# Fitting a nanobody to a Pseudomonas phage tail assembly chaperone-like protein

A surface that mixes aromatic rings with charged and polar groups poses a chemical problem: a binder must cover the rings while replacing the hydrogen bonds that nearby polar groups made with water. Such a site was offered to a nanobody by a phage tail assembly chaperone-like domain-containing protein from Pseudomonas. All structures and binding changes described here were predicted by computation, not observed.

Target sequence: MNVFFCAETGGFYPGEPYGDAVGKECVELSLETYQTLMHEIEQGKEIKIVDGRPKAFNSVVRPDQLIAFERDWRDSNIRNTEWLVARHREEKDLELAPTLAVEQFSELLSYRQSLRDWPQTKSFPSAELRPIAPFWIAEQPQ

Starting nanobody: QVQLVESGGGLVQAGGSLRLSCAASGSIISKNISGWYRQAPGKQRELVAAISSSGNILYADSVKGRFTLSRDNAKNTVYLQMNSLKPEDTAVYYCNVNLPGNYWGQGTQVTVSS

Structure prediction before any mutation:
């Protein structure tokens, strides 16, 4: 059985090019070459394209990537909840009945403070230990 | 309204490749954390790969080196290139955008045969 590699997709296609590889330039790999690459992937290497052909390289692990991603997560969740604070404060200033109950608004502010503190906690950057959003936030109409 | 449209799933032999696409309405892919989760029958939905607005990418340990997440901001689309597929990768794959409420696609089935 022959295996095709398509540089444009980065994929391997046993038998013939299919899916997103149809109509694109593909190179045929020997079964031996393909099996060697699959074994190297199983050993933790990653595939890069060199001169249109797949080659296996040692994977570079960057611990600081996790820290950077987790800060982005925190920033995104602060940003995406700001409108709730703004709505509540505007409703109060206009003497309207607030959409959030007093207890909900307190929970919201506590959650947002937990987000601000998140990078300084011992649990950071473990995603399993992130501050937990109040469940009702997802139900809020904008 | 945010709409997420997934495509690219299907049946594939072990060792083969598939490419999943998720197109979003509006310009939300570049501004939010987005990526892919999967759920096999009888199992919990798990993260596969996610990319932040700054371009930082995380992968589940089980897919590192085999799957590559990318995005095209001009097309408001995130892609998952899945190489060296194994039977244990069989699952429904869901596109996700991390906003309040977490937006999910309808899911696309990936089935990997021996």

Numbering runs sequentially along each chain, not by an antibody scheme. Initially, the binder's CDR1 and CDR2 met a target helix bearing F69, D72 and W73, while CDR3 reached the target's N77 and N80. The binder's framework lay along the target's G10 to F12 and beside its Y18. Each candidate was made from, and compared with, the best design so far, called the reference.

## A to Y at position 50, N to S at 98, P to K at 100

The binder's A50 lay against the target's F69, N98 hydrogen-bonded to its N77, and P100 touched its N80. With these mutations, the candidate was far less likely to bind, by the model. No reliable complex emerged. Tyrosine may have crowded F69, though the mutations could not be separated.

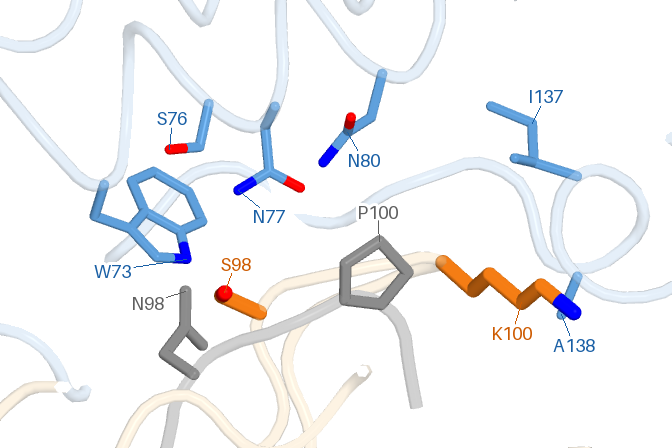
N to S at 98 and P to K at 100 near the target's N77 and N80, with old side chains gray, new ones orange and target residues blue. Dashes in these pictures mark polar contacts in a single prediction; a bond that most other predictions lack is treated as absent in the text.

## S to P at position 53, N to Y at 56, P to V at 100

The binder's S53 had no lasting contact, N56 touched the target's F69 and hydrogen-bonded to its D72, and P100 met its N80. The candidate was a better predicted binder and became the reference. P53 rested on the target's D72, Y56 covered its Q65, A68 and F69, and V100 reached its N80, T81 and I137. The binder's K86 also gained a salt bridge with the target's E42. Broader coverage plausibly outweighed the lost hydrogen bond.

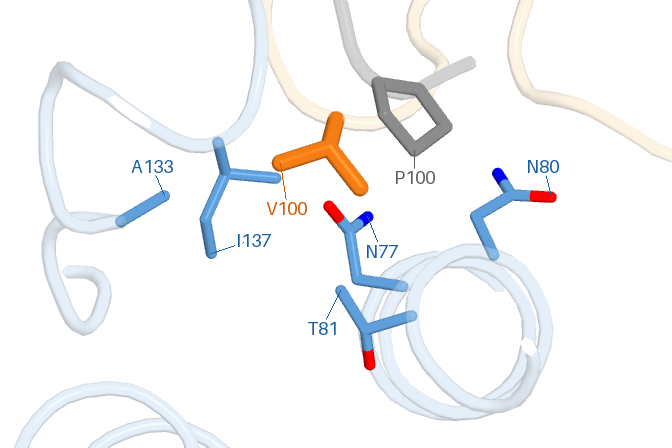
P to V at 100 beside the target's N80, T81 and I137.

## I to G at position 33

The binder's I33 contacted the target's F69 and W73. Removing its side chain gave a much poorer predicted binder, with no dependable placement. Glycine probably left a cavity against the rings and may have loosened CDR1.

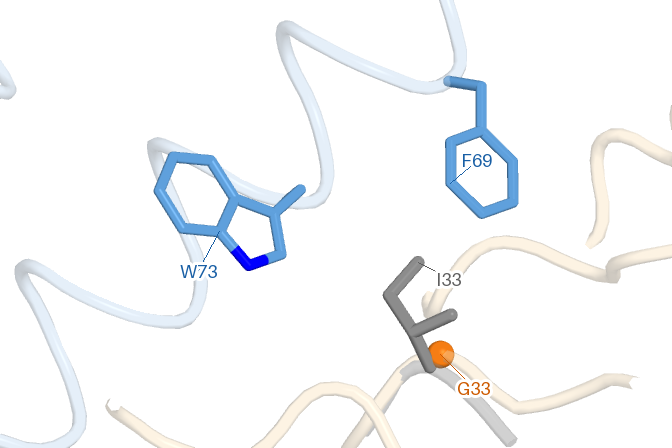
I to G at 33 beside the target's F69 and W73.

## K to W at position 31

The binder's K31 hydrogen-bonded through its backbone to the target's R79. With tryptophan, the model judged binding less likely. The backbone bond survived and the ring found no partner; the contacts did not explain the decline.

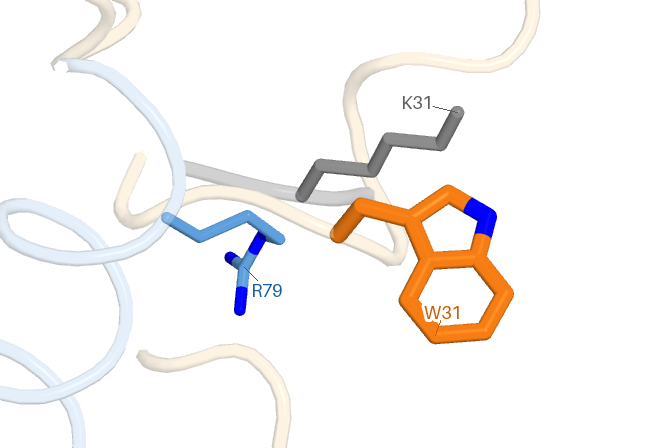
K to W at 31 beside the target's R79.

## N to E at position 32, S to M at 52, L to Y at 99

The binder's N32 hydrogen-bonded to the target's R79 and N80, S52 touched its F69 and bonded to its D72, and L99 grazed its N77 and N80. Predicted binding was far poorer after these mutations. The model could not settle on a complex. One possible cause was that methionine could not replace serine's hydroxyl bond.

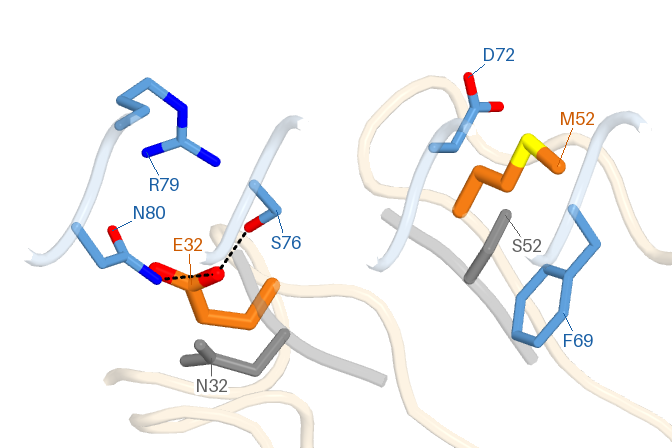
N to E at 32 and S to M at 52 near the target's F69, D72, R79 and N80.

## N to E at position 32, S to T at 54, N to Y at 98

The binder's N32, S54 and N98 all made hydrogen bonds: to the target's R79 and N80, its D72, and its W73 and N77, respectively. This candidate was much less likely to bind, by the model. Yet E32 formed a salt bridge with the target's R79, and T54 kept the D72 bonds. Y98 lost the N77 bond and K86 its salt bridge, but the contacts did not clearly account for so large a drop.

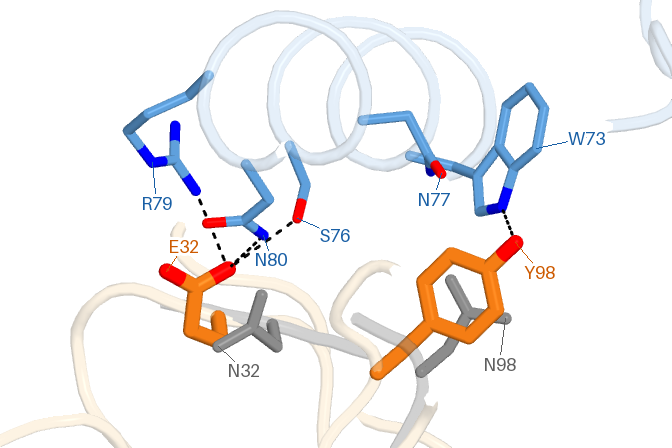
N to Y at 98 and N to E at 32 near the target's W73, N77, R79 and N80.

## K to S at position 31, I to T at 33, P to A at 53

The binder's K31 backbone bonded to the target's R79, I33 met its F69 and W73, and P53 touched its D72. Predicted binding was about unchanged, so the reference stayed. S31 kept the backbone bond, and A53 made one to the target's D72. T33 retained only the F69 contact, suggesting that a small branched side chain could suffice.

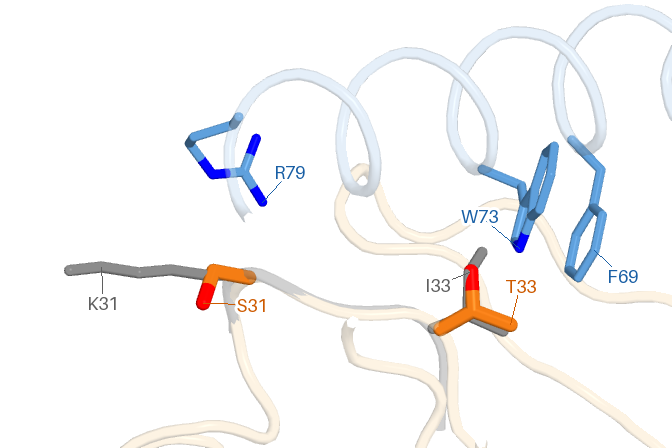
I to T at 33 and K to S at 31 near the target's F69, W73 and R79.

## P to Y at position 53

The binder's P53 rested against the target's D72. Tyrosine made a comparable predicted binder and was not kept. It additionally reached the target's S76, but covering that polar surface apparently earned little.

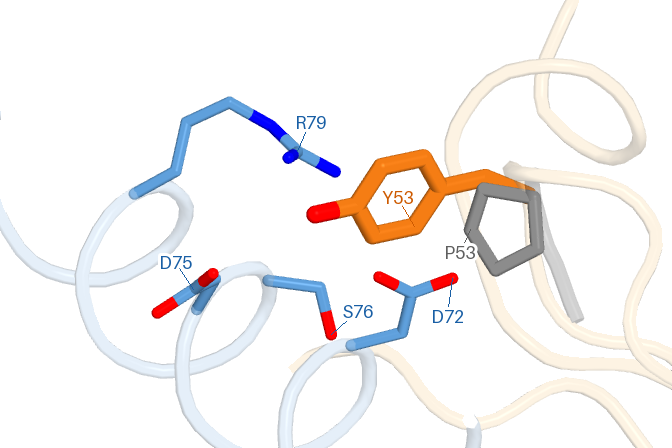
P to Y at 53 beside the target's D72 and S76.

## S to G at position 54

The binder's S54 bonded to the target's D72 through both backbone and hydroxyl. By the model, glycine left binding about as likely, and the reference stood. The backbone bond remained, while the hydroxyl bond and the binder's K86 salt bridge disappeared; both therefore seemed dispensable.

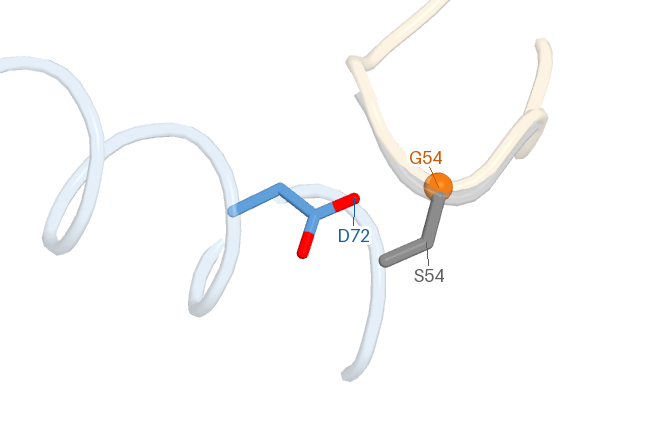
S to G at 54 beside the target's D72.

## L to Y at position 58

The binder's L58 lay against the target's L66 and F69. The tyrosine candidate was a far poorer predicted binder. It touched the same residues, and the lost K86 salt bridge had just seemed expendable. The contacts thus gave no clear cause, though a rigid ring may fit less well than leucine.

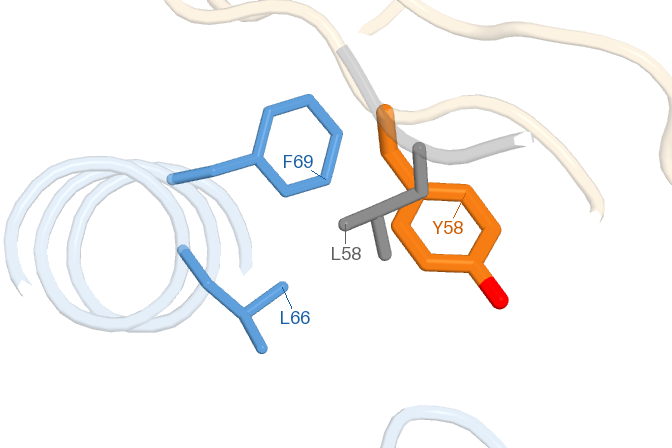
L to Y at 58 beside the target's L66 and F69.

## G to F at position 101

The binder's G101, in CDR3, had no persistent contact. Phenylalanine made binding more likely, by the model, and was carried forward. Its ring met the target's A133, F135, I137 and A138, while the binder's V100 withdrew from the target's T81 and I137. Burying this hydrophobic patch probably supplied the gain.

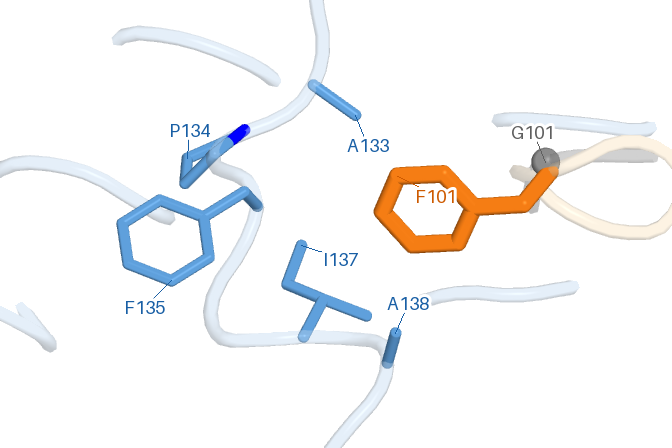
G to F at 101 beside the target's A133, F135, I137 and A138.

## N to T at position 32, Y to H at 56, L to E at 99

The binder's N32 bonded to the target's N80, which L99 brushed, and Y56 covered the target's Q65, A68 and F69. The result was a poorer predicted binder. T32 lost its hydrogen bond, H56 no longer reached the target's Q65, and the binder's N98 lost its bond to N77. These losses may have outweighed E99's closer contact with the target's N80.

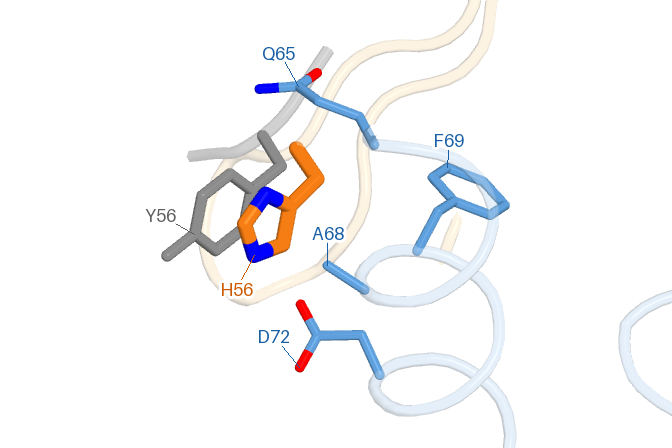
Y to H at 56 beside the target's Q65, A68 and F69.

## A to F at position 50, L to T at 99, V to T at 100

The binder's A50 touched the target's F69, V100 met its N80, and L99 skimmed N80. By the model, this combination was far less likely to bind. F50 still met the target's F69, and T100 shifted to its I137. The binder's N98 and F101 lost the target's N77 and A133, respectively. Bulk at position 50 may have displaced the binder, although the threonines could also have contributed.

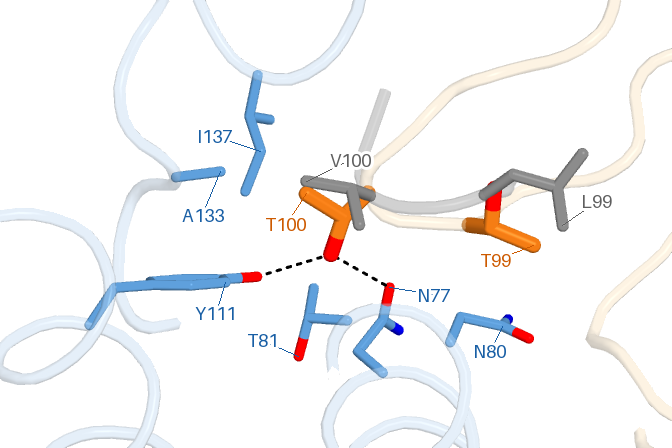
V to T at 100 and L to T at 99 near the target's N77, N80 and I137.

## I to V at position 33, S to K at 54, L to I at 99

The binder's I33 met the target's F69 and W73, S54 bonded to its D72, and L99 lightly touched its N80. These mutations produced a better predicted binder, the new reference. V33 kept both rings, K54 kept the backbone bond and lay against the target's D72, and I99 sat more firmly on its N80. A closer fit was plausible, but no single mutation could be credited.

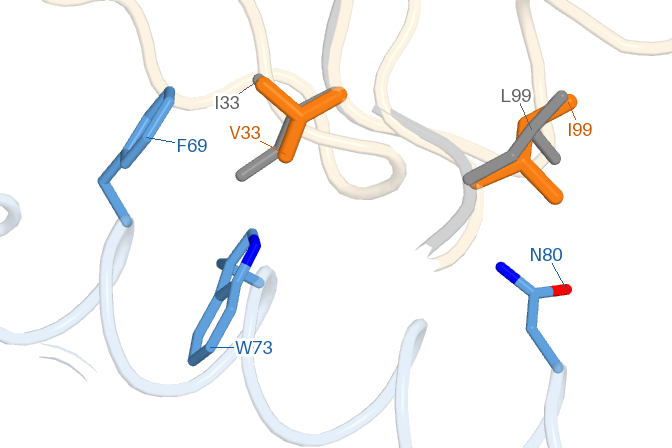
I to V at 33 and L to I at 99 near the target's F69, W73 and N80.

## A to R at position 50, K to L at 54, Y to P at 56

The binder's A50 and Y56 both contacted the target's F69, Y56 also covered its Q65 and A68, and K54 met its D72. Binding became far less likely, by the model, which found no trustworthy arrangement. Arginine may have forced bulk and charge against F69, while proline removed a ring and could have distorted CDR2.

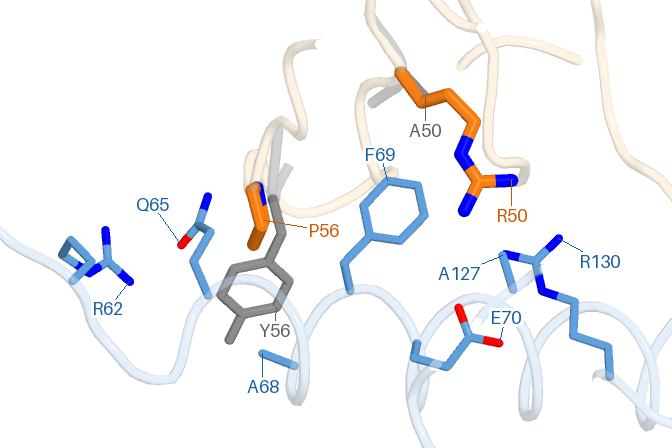
Y to P at 56 and A to R at 50, laid onto the earlier design's pose, near the target's Q65, A68 and F69.

## P to S at position 53, K to S at 54, F to G at 101

The binder's P53 and K54 contacted the target's D72, and F101 covered the target's patch around F135. Restoring the starting residues gave a poorer predicted binder. S54 regained its hydroxyl bond, but S53 made only glancing contacts and G101 left the patch. Losing the ring was the likeliest cause, given its earlier benefit alone.

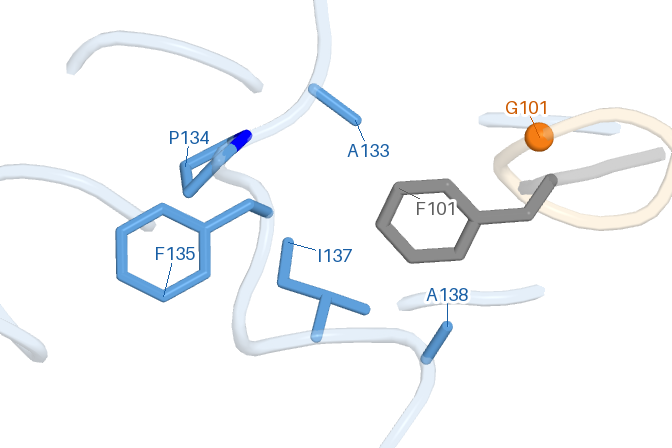
F to G at 101 beside the target's A133, F135, I137 and A138.

## V to I at position 33, L to Y at 58, F to G at 101

The binder's V33 touched the target's F69 and W73, L58 its L66 and F69, and F101 its patch around F135. The model rated this candidate less likely to bind. I33 and Y58 kept those partners, whereas G101 had none. Both the missing ring and Y58 may have contributed, though the decline was milder than with Y58 alone in an earlier reference.

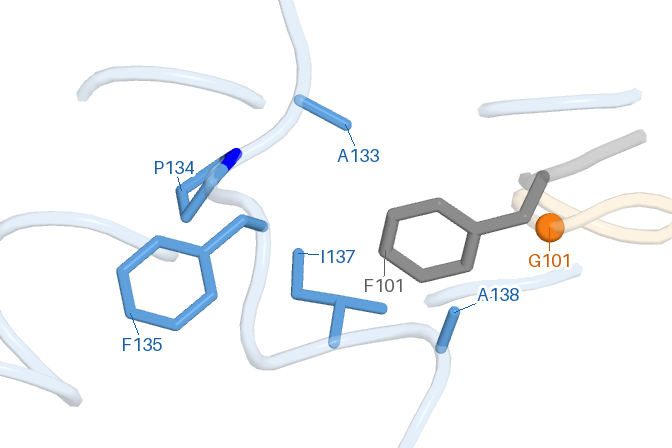
F to G at 101 near the target's A133 to A138.

## A to V at position 50, I to L at 51, S to N at 52

The binder's A50 and S52 lay against the target's F69, which I51 grazed, and S52 bonded to the target's D72. Although modest, these mutations made a much poorer predicted binder. No credible complex formed, suggesting little spare room at positions 50 and 52.

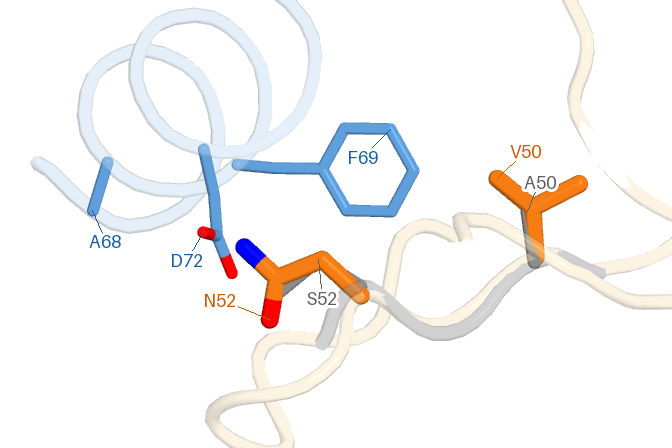
S to N at 52 and A to V at 50, laid onto the earlier design's pose, near the target's A68, F69 and D72.

## What the target wants from a binder

The best design was the reference that combined V33, P53, K54, Y56, I99, V100 and F101. It was a far better predicted binder than the start, with a confidently modelled interface.

Final nanobody: QVQLVESGGGLVQAGGSLRLSCAASGSIISKNVSGWYRQAPGKQRELVAAISPKGYILYADSVKGRFTLSRDNAKNTVYLQMNSLKPEDTAVYYCNVNIVFNYWGQGTQVTVSS

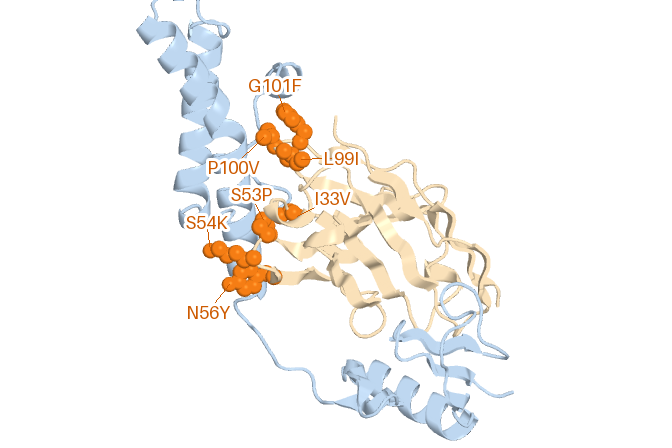
The whole final complex, with the target pale blue, the binder pale orange and side chains that differ from the start as orange spheres.

The predictions favored close-fitting cover for the target's F69: a branched side chain at binder position 33, small residues at 50 and 52, and leucine at 58. Tyrosine at 56 extended that cover, though it was never tested alone. The clearest single predicted gain came from phenylalanine at 101, against the target's A133, F135, I137 and A138.

The favored designs also kept hydrogen bonds from the binder's S52 and position 54 backbone to the target's D72, from N32 to its N80, and from N98 to its W73 and N77. Aliphatic residues at binder positions 99 and 100 lay against the target's N80, while 53 and 54 tolerated varied side chains. Framework contacts through the binder's S17 and N83 persisted but were not probed.

The predictions argued against glycine at 33, tryptophan at 31, tyrosine at 58 and giving up the ring at 101. Every candidate that enlarged position 50 or 52, or replaced N32 or N98, was also a poorer predicted binder, though always with other mutations present.